User: What stands out at this site is a tryptophan on a helix, with nonpolar strand residues nearby. The target is the DUF4258 domain-containing protein from Gemmataceae, and the binder is a nanobody.
Target sequence: MAQFLWIDWNQAKLAMHHLSTDEVEFAWEHRRDVAEWDEPEPGVESYGRVPNGRWVKIIWRHNGLGDEDLVFVITAYHVPVPPGRINH
Starting binder sequence: QVQLVESGGGLVQAGGSLRLSCAASRRTSGIAIVAWFRQAPGKEREFVAKILLNSGSTTYGDSVKGRFTISRDKGKNTVYLQMDSLKPEDTAVYYCAALTAENVITGGGNNAYWGQGTQVTVSS
Numbering runs straight along each chain, not by an antibody scheme. How does the starting binder meet that tryptophan and its surroundings?

Reply: The tryptophan is the target's W9. The binder's I105, in CDR3, packs against it and against the target's I7, while I105's backbone hydrogen-bonds to R61. Next door, V104 packs on L5 and F72, and its backbone bonds to R61 and N63. L99 and A97, also in CDR3, sit on the target's L65 with the framework residue F37, and L99 reaches G64 too. In CDR2, K50 pairs its charge with D67 and hydrogen-bonds to Q3, L52 packs on Q3, L5 and L70, N54 bonds to the backbone of W6, and S57 and T59 meet Q3. I33, in CDR1, packs on L5 and L70. All of this, and every outcome below, comes from computed models of the interface; nothing was measured in a laboratory.

User: Start with CDR3. What's the binding outcome of I105L with G108Q, the second edit swapping a glycine for a longer polar residue?

Reply: A large reduction, by prediction. The parent sequence stays. I105 had packed on the target's I7 and W9, while G108 had no steady partner. The mutant's modelled placement is too uncertain to read new contacts from, so they can't explain the drop. Leucine and isoleucine are equal in size and both nonpolar, which makes the result harder still to account for.

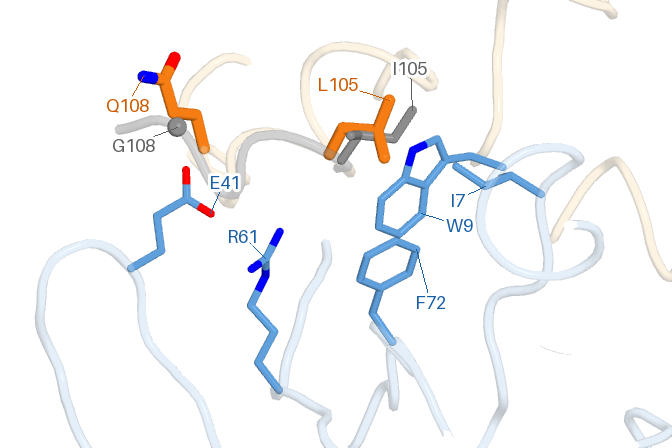
Close-up of I105L and G108Q, with the old side chains in gray, the new ones in orange and the target's I7, W9, E41, R61 and F72 in blue. The close-ups each come from a single predicted structure, whose polar contacts are dashed; the description keeps to bonds found in a majority of the models.

User: True or false: I33V in CDR1 plus I105L in CDR3 would boost the binder's affinity for the target.

Reply: False; the predicted affinity goes down, plainly but not drastically. The parent sequence is kept. V33 still packs on the target's L5 but no longer on L70. L105 holds I7 and W9, keeps the backbone hydrogen bond to R61 and adds F72. Elsewhere, A97 loses L65, and T59 trades its packing on Q3 for a hydrogen bond. The lost nonpolar packing may outweigh the gain, though the two edits can't be separated.

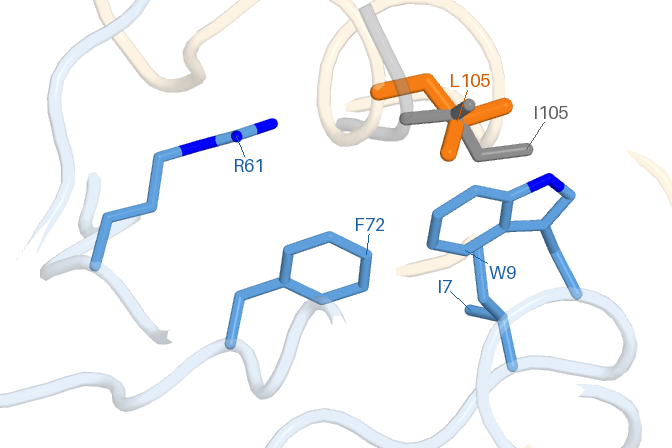
Close-up of I105L with the target's I7, W9, R61 and F72.

User: How's binding affected by L52F in CDR2 together with L99F and I105V in CDR3?

Reply: Negatively, and by a wide margin in the predictions, so the parent sequence stands. L52 had packed on the target's Q3, L5 and L70, L99 on G64 and L65, and I105 on I7 and W9. The mutant has no trustworthy modelled pose, so its own contacts are unknown. One possible reason is size: two bulky rings may not fit where leucines did.

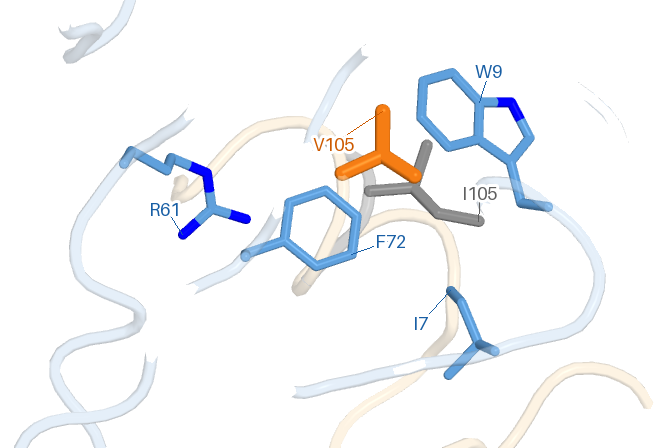
Close-up of I105V with the target's I7, W9, R61 and F72.

User: After A35I in CDR1, N54M in CDR2 and L99R in CDR3, how well does this binder bind?

Reply: Probably less well than before, according to the models, and the parent sequence carries on. Some contacts do improve: I35 packs on the target's L65, which A35 only grazed, and R99 hydrogen-bonds to N63, both side chain and backbone, while still touching L65. But R99 leaves G64, A97 leaves L65, and T59 again swaps packing on Q3 for a hydrogen bond. N54 had bonded to the backbone of W6; M54 packs on I7 instead. Methionine is a poor substitute for asparagine's polar side chain, which may be part of the cost.

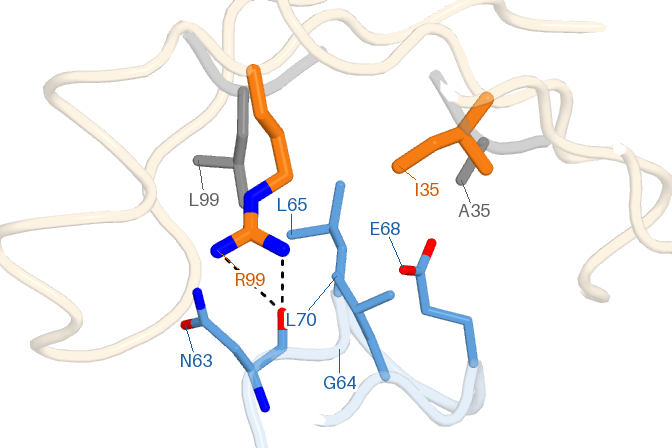
Close-up of L99R and A35I with the target's N63, G64, L65, E68 and L70.

User: Would T59R in CDR2, with V104P and G108D in CDR3, be a gain or a loss for binding to the target?

Reply: A loss, and a large one as predicted. The parent sequence is unchanged. T59 had packed on the target's Q3, and V104 had packed on L5 and F72 while its backbone bonded to R61 and N63. G108 had no steady contact. The mutant can't be placed with confidence, so what replaces these is unclear. Proline is rigid and limits backbone hydrogen bonding, so V104P may well contribute.

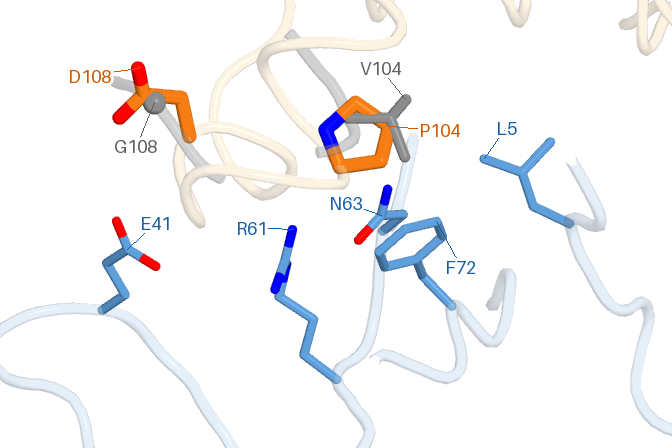
Close-up of V104P and G108D with the target's L5, E41, R61, N63 and F72.

User: Does the I105L, G109V, N111Y variant, with all three edits in CDR3, weaken or strengthen the association of the binder with the target?

Reply: Strengthens it, in the computed comparison, and clearly enough that this mutant becomes the parent sequence. G109 and N111 had no steady contacts; V109 now packs on the target's G64 and Y111 on L65. L105 keeps I7 and W9 but gives up the backbone bond to R61. N54 now packs on W6 and hydrogen-bonds to D8 and Q11. There are costs: F37 leaves L65, and L52 leaves L5 and L70. The new nonpolar and aromatic surface probably helps, but no single edit can claim the gain.

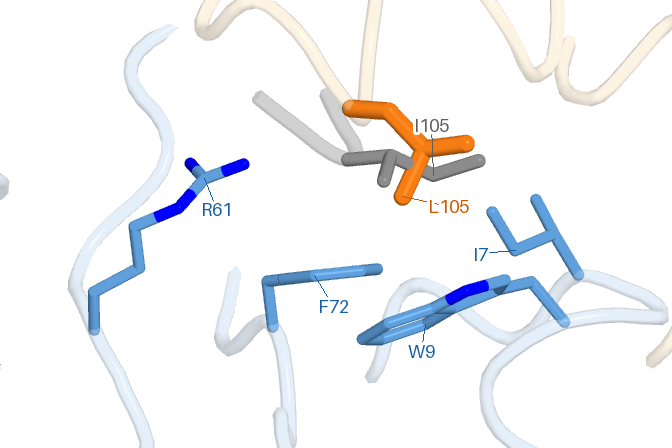
Close-up of I105L with the target's I7, W9, R61 and F72.

User: On the new parent sequence, what's the binding outcome of K50H in CDR2 with A101I and V109L in CDR3?

Reply: A reduction, and a large one in the predictions; the parent sequence stays. In this parent, K50 forms its salt bridge with the target's E68. H50 loses that, though it keeps the hydrogen bond to Q3 and packs on Q3 and L70. I101 touches I7 just as A101 did, and L109 moves from G64 to N63. L52 regains L5, while N54 bonds to the backbone of W6 but loses D8. The likeliest weakness is charge: histidine is mostly neutral and a weaker match for an acidic residue.

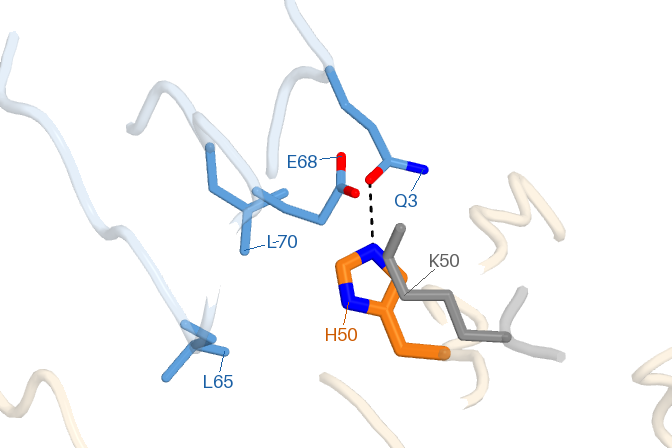
Close-up of K50H with the target's Q3, L65, E68 and L70.

User: True or false: L52I, N54V and T58F, all in CDR2, would boost the binder's affinity for the target.

Reply: False; predicted affinity goes down, by a plain amount, and the parent sequence remains. I52 packs on the target's Q3 as L52 did, and position 58 only grazes Q3 either way. The main change is at 54: V54 packs on W6, I7 and Q11, but N54's hydrogen bonds to D8 and Q11 are gone. Valine's side chain is nonpolar and can't replace them, which may outweigh new backbone hydrogen bonds from G108 to N63 and between V109 and G66.

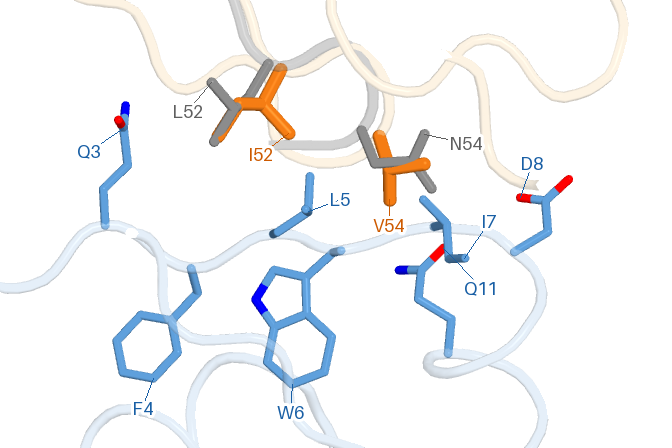
Close-up of N54V and L52I with the target's Q3, F4, L5, W6, I7, D8 and Q11.

User: How's binding affected by A32I in CDR1 and S55R in CDR2, the second adding a positive charge?

Reply: Negatively, with a large predicted drop, so the parent sequence holds. On paper the edits gain contacts: I32 packs on the target's I7, where A32 made only marginal contact, and R55, at a position with no steady partner before, forms salt bridges with D22 and E25 and a hydrogen bond to T21. Meanwhile K50 shifts its salt bridge from E68 to D67, and N54 gives up packing on W6 and its bond to D8 for one to W6's backbone. Those losses may matter, but the contacts don't fully explain so large a fall.

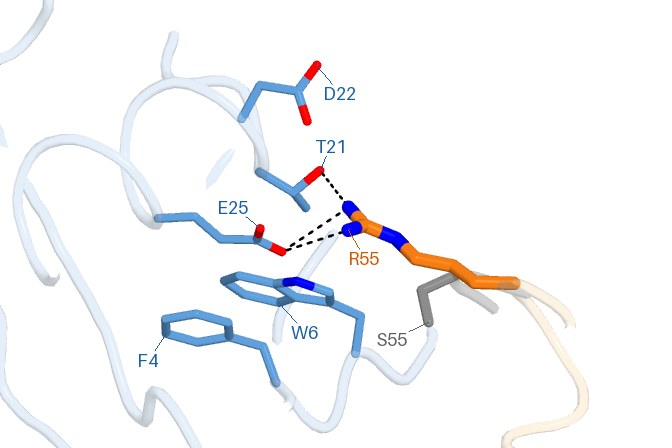
Close-up of S55R with the target's F4, W6, T21, D22 and E25.

User: After L53W in CDR2 and G108Q in CDR3, how well does this binder bind?

Reply: Probably better than before, on the models' evidence, and this mutant becomes the parent sequence. Yet neither edit gains a firm contact. Position 53 has no steady partner with leucine or tryptophan, and position 108 only brushes the target's N63 and G64 with either residue. The one listed gain is I33 packing on L65. The contacts leave the improvement largely unexplained. G108Q also appeared in a losing mutant earlier, so its effect may depend on its surroundings.

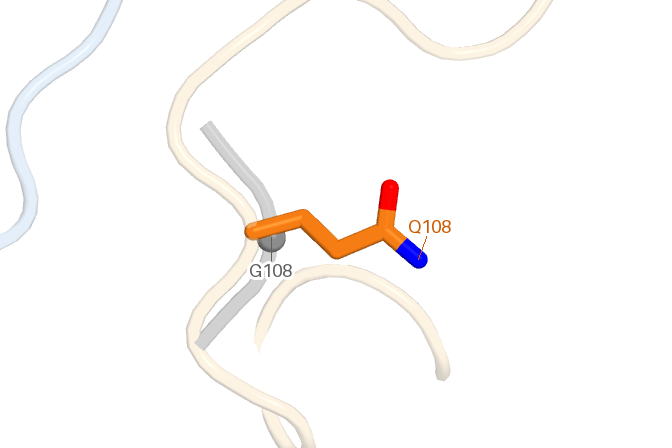
Close-up of G108Q, with no target residue close enough to be drawn.

User: Would I33F in CDR1, with L105Y and Y111F in CDR3, be a gain or a loss for binding to the target?

Reply: A loss, predicted to be large, and the parent sequence is kept. F33 packs on the target's L5 and L70 but no longer on L65. Y105 keeps W9 and loses I7. F111 stays on L65, as Y111 did. L52 regains L5 and L70, and N54 bonds to W6's backbone, but V109 leaves G64. Tyrosine is larger and more polar than leucine, so it may suit the nonpolar spot by I7 less well; the other two edits could share the blame.

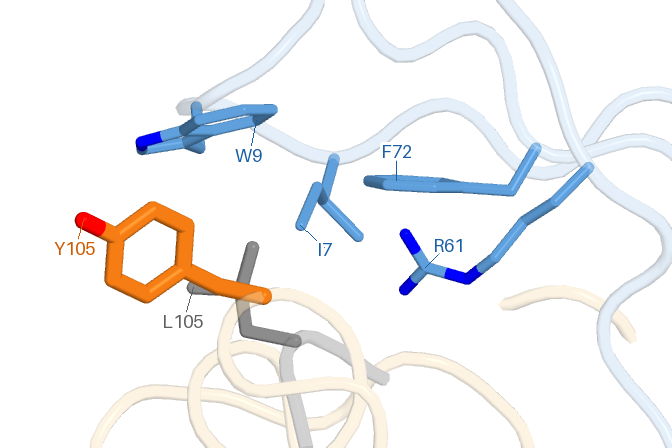
Close-up of L105Y with the target's I7, W9, R61 and F72.

User: Does the N54D, G107A variant, with one edit in CDR2 and one in CDR3, weaken or strengthen the association of the binder with the target?

Reply: Weakens it, plainly, in the predictions. The parent sequence stays. D54 still packs on the target's W6 and hydrogen-bonds to Q11, but the bond to D8 is lost. Both residues are now acidic, and like charges repel, which is a reasonable explanation. A107 grazes R61, where G107 grazed both R61 and N63, so that edit changes little that can be seen.

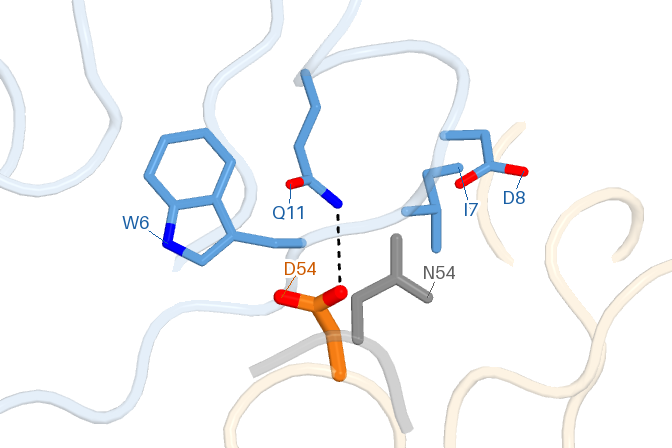
Close-up of N54D with the target's W6, I7, D8 and Q11.

User: What's the binding outcome of I33V in CDR1, T58L in CDR2 and A101P in CDR3?

Reply: An improvement, a plain one as computed, and the mutant becomes the parent sequence. The contacts hardly hint at it. V33 keeps the target's L65 but drops L5, L58 only grazes Q3 as T58 did, and P101 packs on I7 just as A101 did. Proline is rigid and may steady the CDR3 loop, but that is a guess. I33V was also part of a losing mutant before, so it isn't reliably helpful by itself.

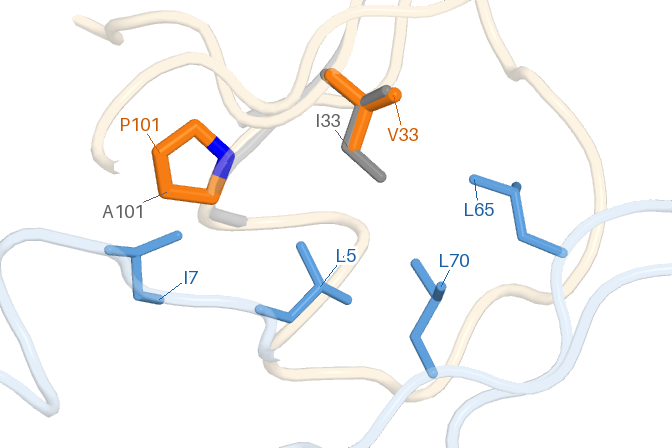
Close-up of I33V and A101P with the target's L5, I7, L65 and L70.

User: True or false: L105I and Y111N, which return two CDR3 positions to their starting residues, would boost the binder's affinity for the target.

Reply: False; predicted affinity goes down, and by a lot, so the parent sequence stands. I105 still packs on the target's I7 and W9 and even regains the backbone hydrogen bond to R61. N111, however, has no steady contact where Y111 packed on L65. L52 picks up L5, but N54 loses W6 and Q11, and P101 loses I7. Asparagine is small and polar, so it probably can't replace the tyrosine ring against a leucine.

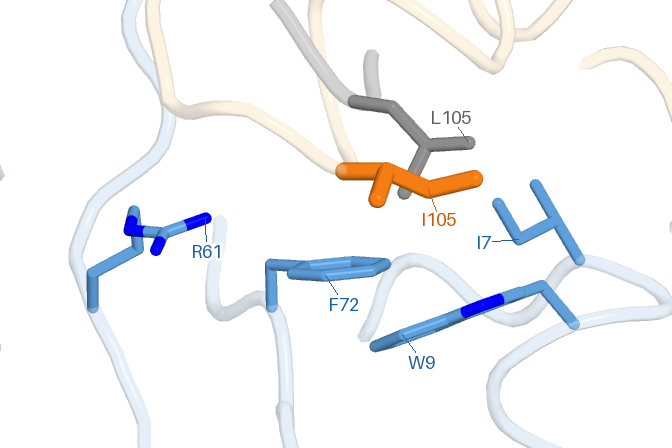
Close-up of L105I with the target's I7, W9, R61 and F72.

User: How's binding affected by K50R in CDR2 with P101E and Y111K in CDR3? The first keeps the positive charge.

Reply: Negatively, with a large predicted loss, and the parent sequence is retained. R50 keeps the hydrogen bond to the target's Q3, adds bonds to the backbones of L65 and E68, and packs on L70, but the salt bridge with E68 is gone. E101 still touches I7. K111 loses L65, and N54 loses W6, D8 and Q11 together. V33 gains L5 and L70, and A35 gains L65, without rescuing the mutant. A charged lysine is a poor match for nonpolar L65, which may be one cause among several.

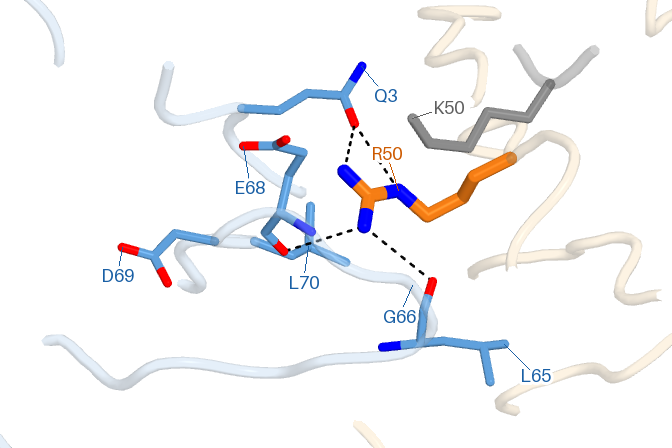
Close-up of K50R with the target's Q3, L65, G66, E68, D69 and L70.

User: After N54S and S57V in CDR2 and P101V in CDR3, how well does this binder bind?

Reply: Probably much less well than before, if the models are right; the parent sequence stays. S54 keeps only the hydrogen bond to the target's Q11, losing W6 and D8. V57 packs on Q3, which S57 merely grazed, but L52 lets go of Q3. V101 meets I7 as P101 did. Serine is shorter than asparagine, which may explain its reduced reach.

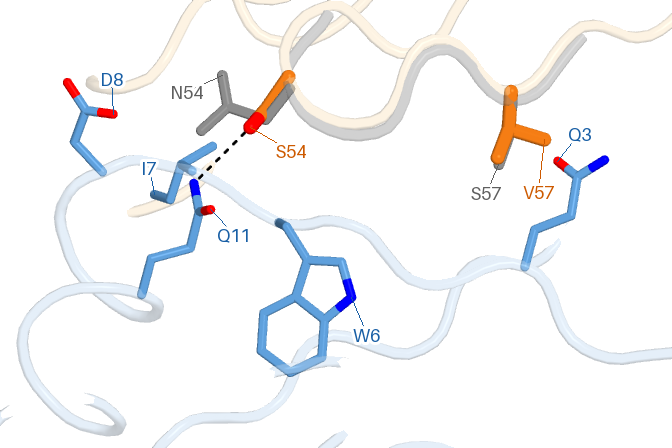
Close-up of N54S and S57V with the target's Q3, W6, I7, D8 and Q11.

User: Would K50S and L52H in CDR2, with L99F in CDR3, be a gain or a loss for binding to the target?

Reply: A loss, and again a large one by prediction, leaving the parent sequence as it was. K50 had bonded to the target's Q3 and paired with E68, L52 had packed on Q3, and L99 on L65. No dependable pose emerges for the mutant, so the new contacts can't be judged. Serine carries no charge, so it couldn't maintain the salt bridge, a likely part of the problem.

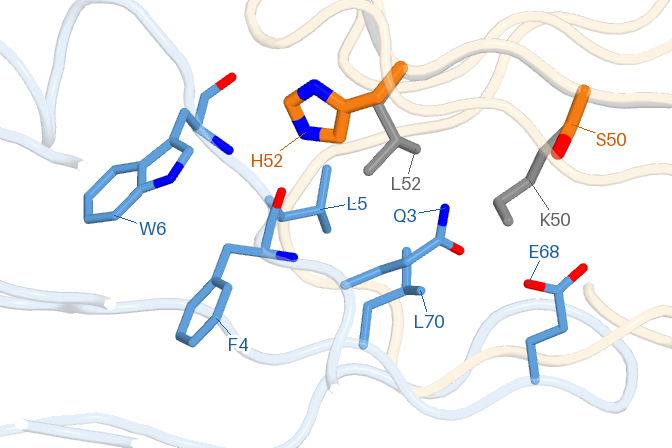
Close-up of K50S and L52H laid onto the parent's pose, with the target's Q3, F4, L5, W6, E68 and L70.

User: Which sequence is the overall best, then?

Reply: The mutant that brought in I33V, T58L and A101P, on top of I105L, G109V, N111Y, L53W and G108Q. It is predicted to bind far better than the starting binder, and its modelled interface is confident.
Final binder sequence: QVQLVESGGGLVQAGGSLRLSCAASRRTSGIAVVAWFRQAPGKEREFVAKILWNSGSLTYGDSVKGRFTISRDKGKNTVYLQMDSLKPEDTAVYYCAALTPENVLTGQVNYAYWGQGTQVTVSS

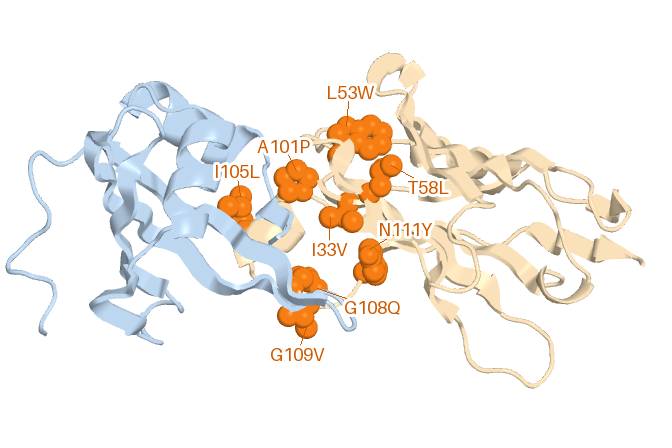
The whole final complex, with the target in pale blue, the binder in pale orange and the side chains that differ from the start as orange spheres.

User: What does this target want from a binder?

Reply: The predictions favor a nonpolar CDR3 flanked by a few well-placed polar contacts from CDR2. Since every mutant combined edits, these are leanings, not proofs.

At 105, a mid-sized nonpolar side chain suits the target's I7 and W9. Leucine is in the final design, but isoleucine makes the same packing, and mutants with valine or tyrosine there fared worse. V104 covers L5 and F72, and the one mutant with proline there did badly. L99 belongs against L65; mutants with phenylalanine or arginine lost ground. Y111 also covers L65, and those with phenylalanine, asparagine or lysine all fell. V109 adds packing on G64.

In CDR2, keep lysine at 50 for E68 and Q3: histidine, arginine and serine all came with large losses. Keep asparagine at 54, where it packs on W6 and bonds to D8 and Q11; methionine, valine, aspartate and serine each appeared in weaker mutants. Leucine at 52 is also the safer choice.

Avoid putting an acid beside D8 or a charge against L65, and don't count contacts alone: S55R came with new salt bridges and still sat in a much weaker mutant. Treat 33, 53, 58, 101 and 108 as dependent on context, because their edits came with gains that the contacts don't explain.